# Fitting an antibody to the strands of a TonB family protein

An exposed β-strand poses a mixed chemical problem. Its backbone can offer hydrogen bonds at fixed angles, while its side chains may place charges right beside greasy patches. A binder has to cover the nonpolar surface without leaving buried polar groups unpaired. The site on this target, a TonB family protein from Methylobacterium, combined such strands with nearby helices.

Target sequence: MRAWLSDLVTRIDAADRAQRGSGTARGGGTVLVHVQIGPDGAVQSAEIEQSSGSPKLDQRALRALQGISPTSAPPPALLSGDGIVDLSIPVELGH

Starting antibody Fv: VH: EVQLLESGGDLIQPGGSLRLSCAASGVDLSDYTMSWVRQAPGKGLEWVSIILPSGSTSYADSVKGRFTISRDNSKNTLYLQMHSLRAEDTAVYYCARLPGINGMDVWGKGTTVTVSS VL: DIVMTQSPSFLSASVGDRVTITCRASQGVIDMIAWYQQKPGKAPKLLIQAADTLHSGVPSRFSGSGSGTEFTLTISSLQPEDFATYYCQQAFLRPWTFGQGTKVEIK

Here is the predicted structure of the unmutated complex.
């Protein structure tokens, strides 16, 4: 459970850094994102649940989630009846 | 002041259909994630459905395939279309707004659905 | 589904008492917990969000704490208007789930 979530957070951060380059970030903030992840660990959808107040930061969060490589197989306890991990996660983006 | 007002609850037979409405004032519903939550008589709260600003929806397993959440932005109104109603759907139905980090900060006063033979 | 279990289910207390209600999640939910107060015939009212963040207009005698799987709501000095049912709710994993409720009654 905790290791899988830590892996997900690490992948999100890595994807964000790769897409914007080190030291070029504009503004920081928190975006609440609704994420669906398949049983193979691939992100199937990512959508804004609550905006940061900045469309640019919102899109940056979505691009990071869309750009991650598949995680390891999710723990069975996270899978819904549809076989999907269906999460609300706060994405903290740095400057 | 933000206010939500539900309507459309009724007494209905099993297998029936009903549409609940939630009229909003003081807020533009299209800016927010909105939810339906129900409470059976003498019981606790149960989440039913959610609609995101994008229009994407999710449902509790107990209602999936039978209920549809939607909104009409021109009327600033949230809907819950219910089909194939069962006795276990008997509840007070609340609409609620999610403005921020997890928590429904504005609730309507509820509308009562009773499903009985 | 994440099962939210509140303890106790019923609590009898006097005005001025310190009241603590515990909410336990069947698996980790980070800090994505909200607490609600509900009086008979009324809609729930948000008290706490993000486990420990007091909602605007809620009296400072209410506080929340916890992370992961165990969370508490504390009322530091119970007032007459605090006799109600309290619910915790996780908003981390769909379907969102509530605890069964804790009814706080006058002793």
């Amino acid at each position: 459970m905790r290791a899988w979530l830590s892996d997900l957070v690490t992948r999100i951060d890595a994807a964000d850094r790769a897409q914007r380059g080190s030291g070029t970030a504009r503004g920081g903030g928190t975006v609440l994102v609704h994420v669906q992840i398949g049983p193979d660990g691939a992100v199937q959808s990512a959508e804004i649940e609550q905006s940061s107040g900045s469309p640019k930061l919102d899109q940056r969060a979505l691009r990071a989630l869309q750009g991650i490589s598949p995680t390891s197989a999710p723990p069975p306890a996270l899978l819904s009846g549809d076989g999907i991990v269906d999460l609300s996660i706060p994405v903290e983006l740095g400057h | 002041e933000v206010q939500l007002l539900e309507s459309g609850g009724d007494l209905i037979q099993p297998g029936g259909s009903l549409r609940l409405s939630c009229a909003a004032s003081g807020v533009d519903l299209s800016d927010y994630t909105m939810s339906w939550v129900r409470q059976a008589p003498g019981k606790g709260l149960e989440w039913v459905s959610i609609i995101l600003p994008s229009g994407s929806t999710s449902y509790a397993d107990s209602v999936k395939g039978r209920f549809t959440i939607s909104r009409d932005n021109s009327k600033n109104t949230l809907y819950l279309q219910m089909h194939s109603l069962r006795a276990e759907d008997t509840a007070v139905y609340y609409c609620a707004r999610l403005p921020g980090i997890n928590g429904m900060d504005v609730w309507g006063k509820g509308t009562t659905v009773t499903v009985s033979s | 589904d994440i099962v939210m279990t509140q303890s106790p289910s019923f609590l009898s207390a006097s005005v001025g008492d310190r009241v603590t209600i515990t909410c336990r999640a069947s698996q980790g939910v980070i800090d994505m917990i909200a607490w609600y107060q509900q009086k008979p015939g009324k809609a729930p009212k948000l008290l706490i969000q993000a486990a420990d963040t007091l909602h605007s207009g809620v009296p400072s005698r209410f506080s929340g704490s916890g992370s992961g799987t165990e969370f508490t709501l504390t009322i530091s000095s119970l007032q007459p208007e605090d006799f109600a049912t309290y619910y915790c709710q996780q908003a981390f994993l769909r379907p969102w789930t509530f605890g069964q409720g804790t009814k706080v009654e006058i002793k």

Residues are numbered sequentially along each chain, not by an antibody numbering scheme. All structures and changes in binding described here came from a computer model, not from experiments.

At the start, VH made hydrogen bonds to target E47, E49 and Q50, while the third VL loop paired with the backbone of target D86 and S88. Each trial began from the best design so far, and its substitutions were kept only if it came out ahead.

## Trial 1: VL L93→Y

VL L93, in CDR-L3, lay against target L78 and L87. With tyrosine there, the design came out behind in the prediction, and the complex could not be modelled reliably. The larger ring or its polar hydroxyl might have been unwelcome among these leucines.

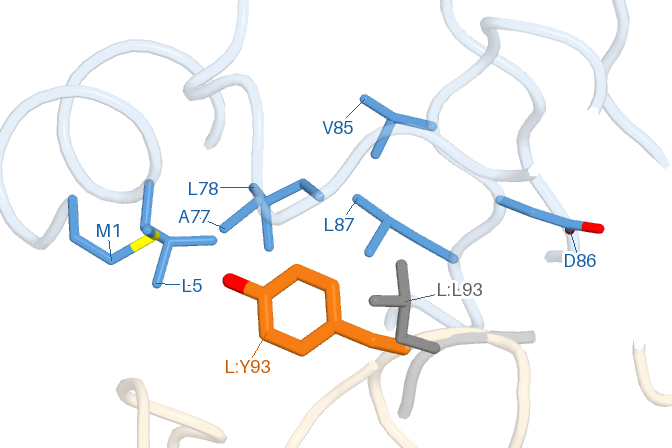
VL L93→Y near target L78, V85 and L87, with the old side chain gray, the new one orange and target residues blue. Each close-up shows one of several predicted models, with close polar atoms joined by dashes; the text goes by what most predictions agree on, which may be fewer bonds.

## Trial 2: VH P53→H

VH P53, in CDR-H2, only grazed target I48 and E49. Histidine put the design behind in the prediction and left its placement uncertain. Either the added bulk or the loss of proline's rigidity could have disturbed a loop that bonded to target E47.

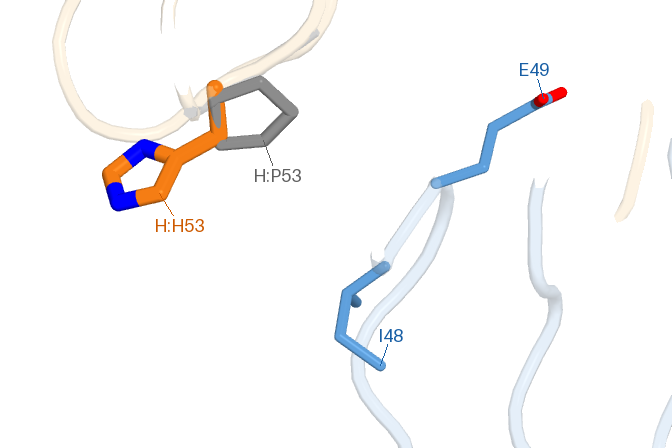
VH P53→H with target I48 and E49.

## Trial 3: VH P99→Q, VL I30→L and VL W96→F

The backbone of VH P99 hydrogen-bonded to target Q50. VL I30 had no consistent contact, and VL W96 brushed target E49 and S88. Together, the substitutions came out ahead in the prediction, and all were carried forward.

The new residues made only light contacts: VH Q99 with target Q50, VL L30 with target L5, I89 and P90, and VL F96 with the same partners as before. Backbone bonds from VH 99 and G100 to target Q50 disappeared, as did packing between VL M32 and target S88. The contacts did not explain the gain, and no single substitution could be credited.

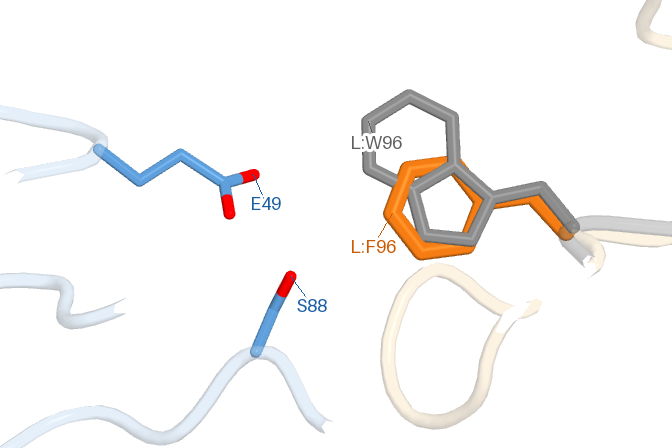
VL W96→F with target E49 and S88.

## Trial 4: VL F92→L

VL F92 rested on target L5 and L87 and formed a backbone-to-backbone hydrogen bond with target S88. Leucine came out about level in the prediction. It preserved those interactions, with some contacts shifting elsewhere, which suggested that this patch needed nonpolar cover but not necessarily a ring.

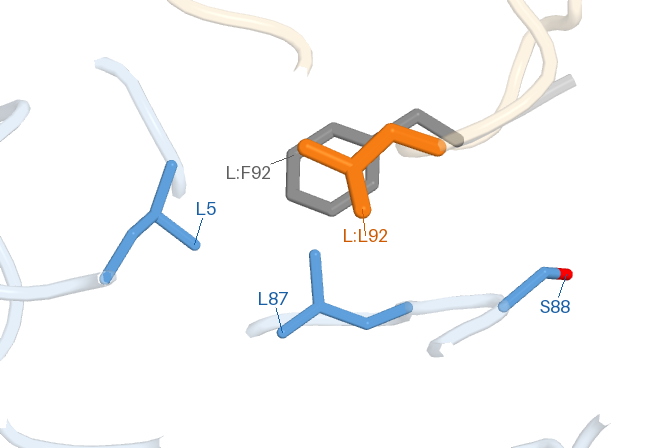
VL F92→L with target L5, L87 and S88.

## Trial 5: VL L93→F

VL L93 still sat against target L78 and L87. Phenylalanine came out ahead in the prediction and joined the best design so far.

The ring kept both partners and also reached target V85. Elsewhere, VH N102 gained contact with target L32 and hydrogen bonds to target E49 and S88, while VL Q27 let go of target A77. Phenylalanine probably filled the hydrophobic patch more fully than leucine. Since tyrosine differs from it only by a hydroxyl, that group, rather than the ring, was the likely trouble in trial 1.

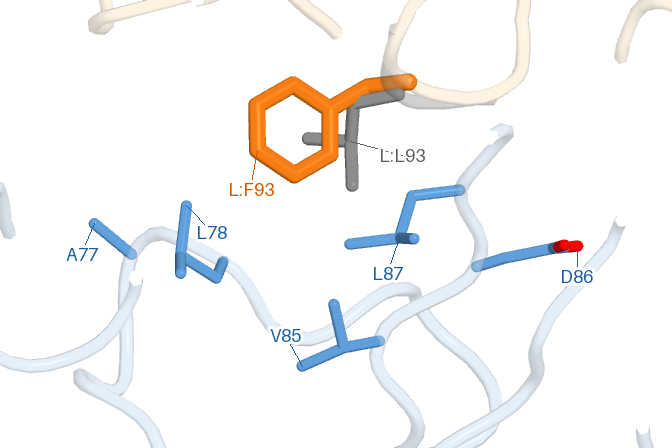
VL L93→F with target L78, V85 and L87.

## Trial 6: VH P53→T

VH P53 had only its marginal contact with target I48 and E49. In the prediction, threonine left the design roughly where it was. It made no steady contact itself, though VL gained some packing. Proline therefore seemed dispensable, and histidine's bulk became the likelier explanation for trial 2.

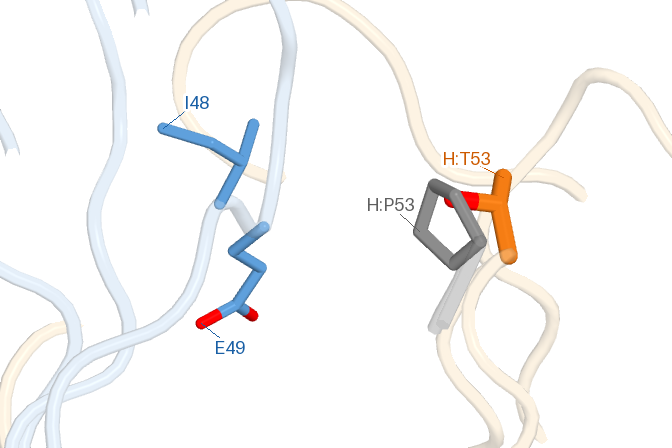
VH P53→T with target I48 and E49.

## Trial 7: VH L98→N

VH L98, in CDR-H3, skimmed target Q50. The asparagine variant was neither ahead nor behind in the prediction. Its contact was equally faint, and VH N102 lost its bond to target S88. A side chain so little engaged could apparently turn polar without much cost.

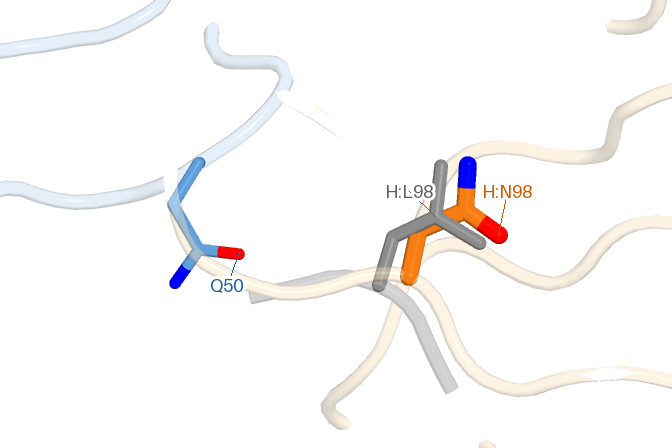
VH L98→N with target Q50.

## Trial 8: VH S56→G

VH S56, in CDR-H2, hydrogen-bonded to target E47. Glycine came out about even in the prediction. The bond went with the hydroxyl, but may have been worth little because VH S54 still served the same carboxylate.

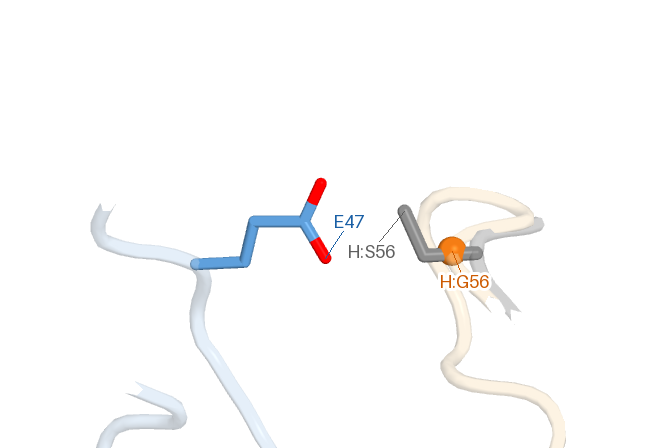
VH S56→G with target E47.

## Trial 9: VH G100→Y

VH G100, in CDR-H3, lay just within reach of target L32 and Q50. Tyrosine made little difference in the prediction. Its contacts stayed faint, although VH T33 gained a hydrogen bond to target Q50. The ring probably pointed away from the target.

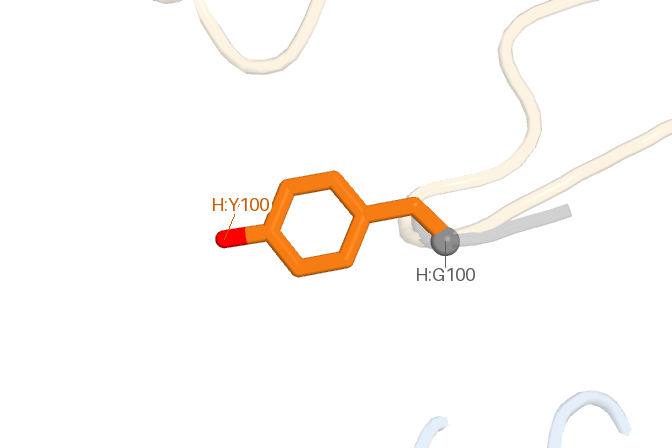
VH G100→Y, with no target residue close enough to be drawn.

## Trial 10: VH T33→Y

VH T33, in CDR-H1, nestled against target E49 and hydrogen-bonded to its backbone. The tyrosine variant came out far behind in the prediction, with no dependable binding arrangement. A short side chain bonded to backbone holds the chains close, so there was probably no room for a ring.

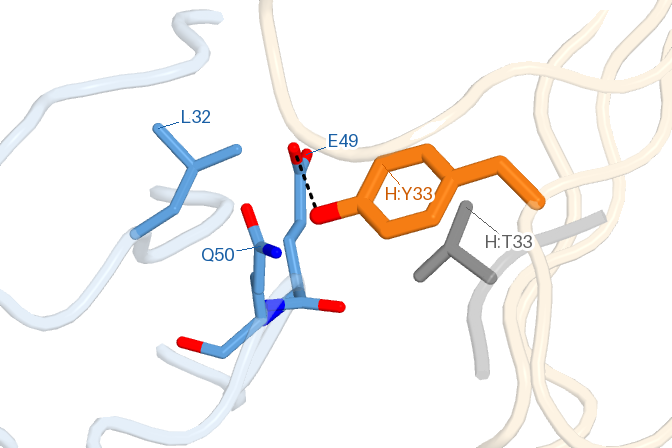
VH T33→Y with target L32, E49 and Q50.

## Trial 11: VL R94→Q

VL R94 lay along target H34 and D86, formed a salt bridge with target E49 and hydrogen-bonded to target S88. Its backbone also paired with that of target D86. Glutamine fell behind in the prediction.

It retained the contacts with target D86 and hydrogen-bonded to target H34, while VH L98 gained a backbone bond to target Q50. However, the links to target E49 and S88 were gone. The shorter, neutral amide evidently could not replace arginine's reach and charge.

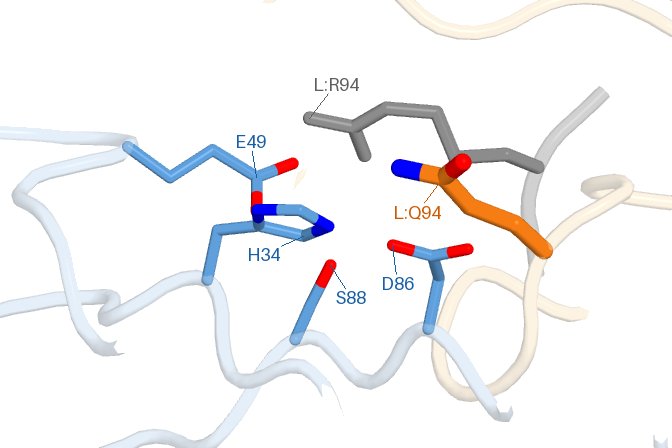
VL R94→Q with target H34, E49, D86 and S88.

## Trial 12: VH L98→F, VH N102→Q and VL F92→W

VH L98 grazed target Q50, while VH N102 touched target L32 and bonded to target E49 and S88. VL F92 covered target L5, L87, S88 and I89. The combination came out far behind in the prediction, and the model could not settle on a complex. Every side chain had grown, so crowding or disruption of the asparagine's bonds was plausible, but the cause was not isolated.

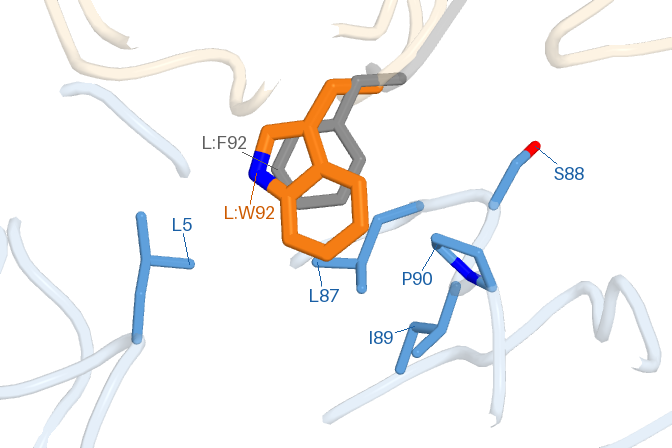
VL F92→W with target L5 and L87 through P90.

## Trial 13: VH S54→D, VH G100→Y and VL F96→Y

VH S54 hydrogen-bonded to target E47. VH G100 lightly touched target L32 and Q50, and VL F96 brushed target E49 and S88. The prediction placed this variant far behind, without a trustworthy docking position.

Because VH G100→Y had been neutral alone, suspicion fell on the others. Aspartate could have repelled target E47, or the new hydroxyl at VL 96 could have crowded the bonds around target E49 and S88.

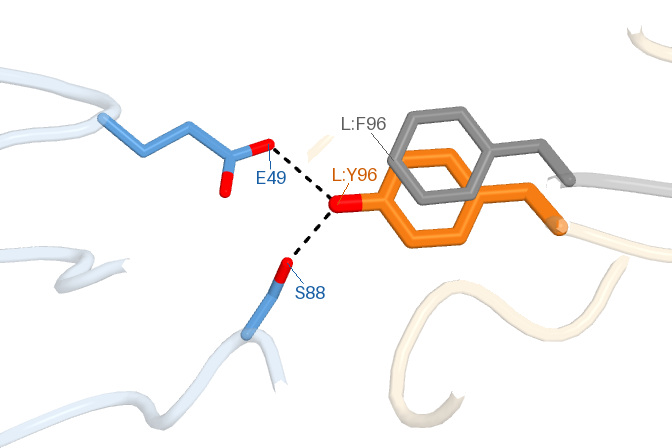
VL F96→Y with target E49 and S88.

## Trial 14: VH T33→S, VH L52→K and VL F92→V

VH T33 bonded to the backbone of target E49, and VH L52 lay across target H34, E47 and E49. VL F92 covered the patch around target L5 and L87. This set came out roughly level in the prediction.

VH S33 lost the hydrogen bond. VH K52 kept contact with target H34 and E49, adding a hydrogen bond to the histidine and a salt bridge to target E47. VL V92 covered less but retained target L5 and L87 and the backbone pairing. Gains and losses may have cancelled.

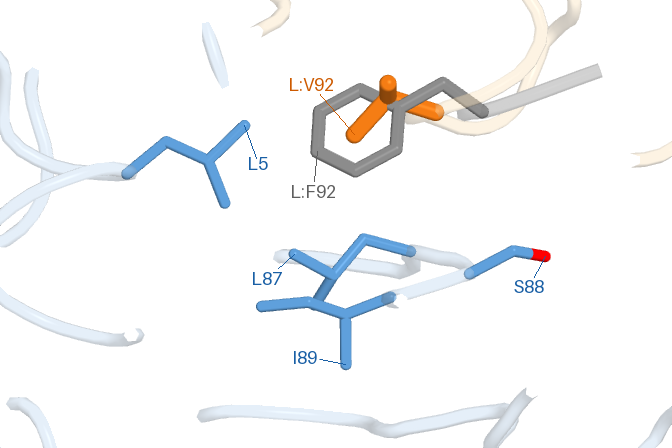
VL F92→V with target L5, L87, S88 and I89.

## Trial 15: VH L52→I, VH I101→Y and VL F92→W

VH L52 spanned target H34, E47 and E49, while VH I101 skimmed target T30, L32 and P90. VL F92 lay on target L5 and L87 through I89. In the prediction, the new design came out behind.

VH I52 kept the same partners, and VH Y101 settled against target T30. VL W92 held target L5, L87 and the backbone bond, but traded packing against target S88 and I89 for P90. Tryptophan here had now appeared in two losing combinations, hinting at excess bulk without proving it.

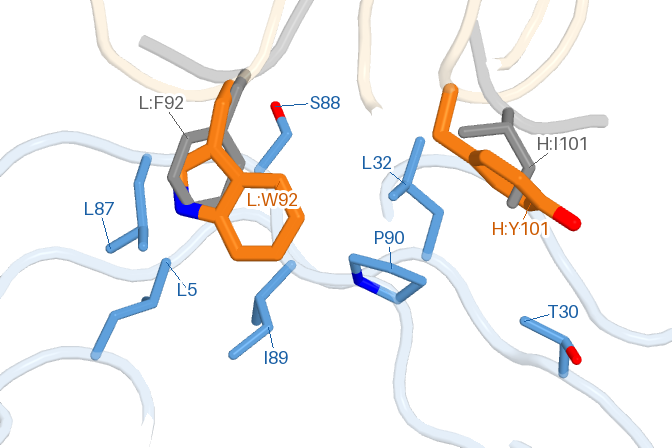
VL F92→W and VH I101→Y with target L5, T30, L32, L87 and P90.

## Trial 16: VL A91→S

VL A91, in CDR-L3, made only glancing contact with target S88. With serine, the prediction was essentially unchanged. So was the contact, suggesting that the added hydroxyl found no useful partner on the target.

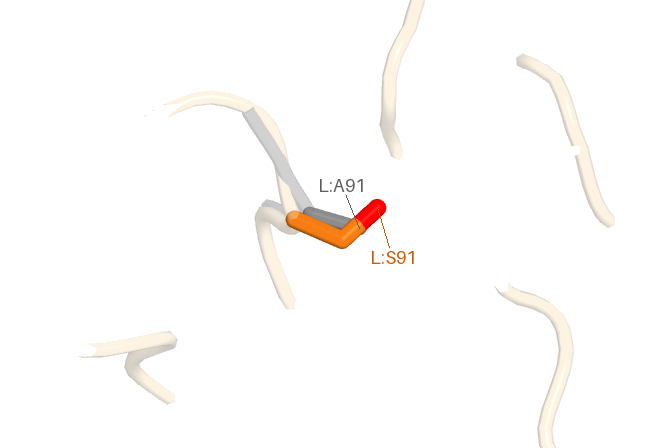
VL A91→S, with no target residue near enough to be drawn.

## Trial 17: VH I101→L

VH I101, in CDR-H3, hovered near target T30, L32 and P90. Leucine came out ahead in the prediction and was kept.

It sat firmly against target L32, which VL M32 now also contacted, and the backbone of VH L98 bonded to target Q50. Leucine and isoleucine are isomers, so the likely gain was in shape: branching farther from the backbone may have let the side chain meet the target's leucine.

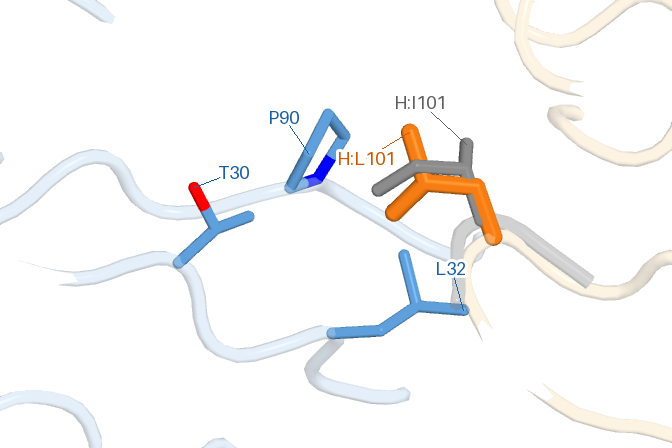
VH I101→L with target T30, L32 and P90.

## Trial 18: VH L52→A, VH S58→A and VH N102→T

VH L52 covered target H34, E47 and E49, and VH S58 grazed target H34 and D86. VH N102 touched target L32 and bonded to target E49, Q50 and S88. These substitutions left the design far behind in the prediction, with its position on the target unresolved. Shortening the side chains probably removed both packing and hydrogen bonds, though their separate effects were unknown.

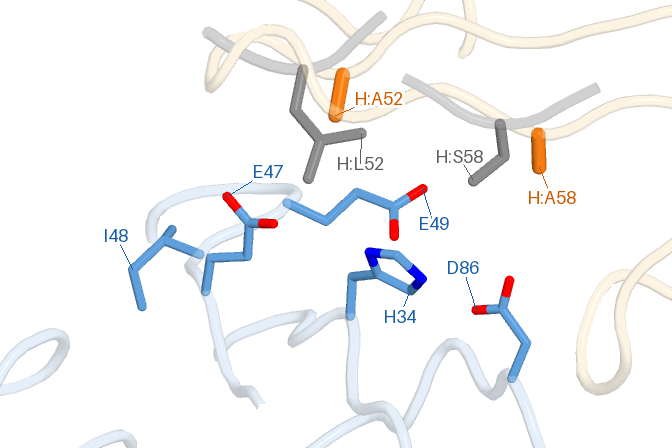
VH L52→A and VH S58→A with target H34, E47, E49 and D86.

## What the target wants from a binder

The best design overall came from trial 17. It carried VH P99→Q and I101→L, with VL I30→L, L93→F and W96→F. It came out far ahead of the start in the prediction, with a confidently modelled interface.

Final design: VH: EVQLLESGGDLIQPGGSLRLSCAASGVDLSDYTMSWVRQAPGKGLEWVSIILPSGSTSYADSVKGRFTISRDNSKNTLYLQMHSLRAEDTAVYYCARLQGLNGMDVWGKGTTVTVSS VL: DIVMTQSPSFLSASVGDRVTITCRASQGVLDMIAWYQQKPGKAPKLLIQAADTLHSGVPSRFSGSGSGTEFTLTISSLQPEDFATYYCQQAFFRPFTFGQGTKVEIK

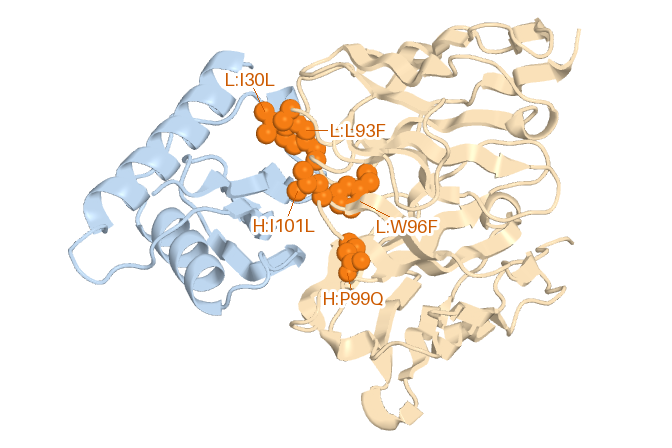
The whole final complex, with the target pale blue, the binder pale orange and side chains that differ from the start as orange spheres.

The predictions favored well-fitted nonpolar side chains on the hydrophobic patches: phenylalanine at VL 93 against target L78, V85 and L87, and leucine at VH 101 against target L32. At VL 92, phenylalanine or leucine served to cover target L5 and L87, while the backbones of VL 92 and 94 paired with target S88 and D86.

Around target E49, the predictions favored a long, positive arginine at VL 94 and a small residue at VH 33. The best design also used VH N102 to link target E49, Q50 and S88, VH L52 to cover target H34, and VH S54 to bond to target E47, though these were never changed alone.

The predictions argued against a hydroxyl on the ring at VL 93, bulky rings at VH 33 and 53, and loss of the charge at VL 94. Less certainly, since the evidence came from combinations, they discouraged tryptophan at VL 92, tyrosine at VL 96, an acid facing target E47 and replacement of VH N102.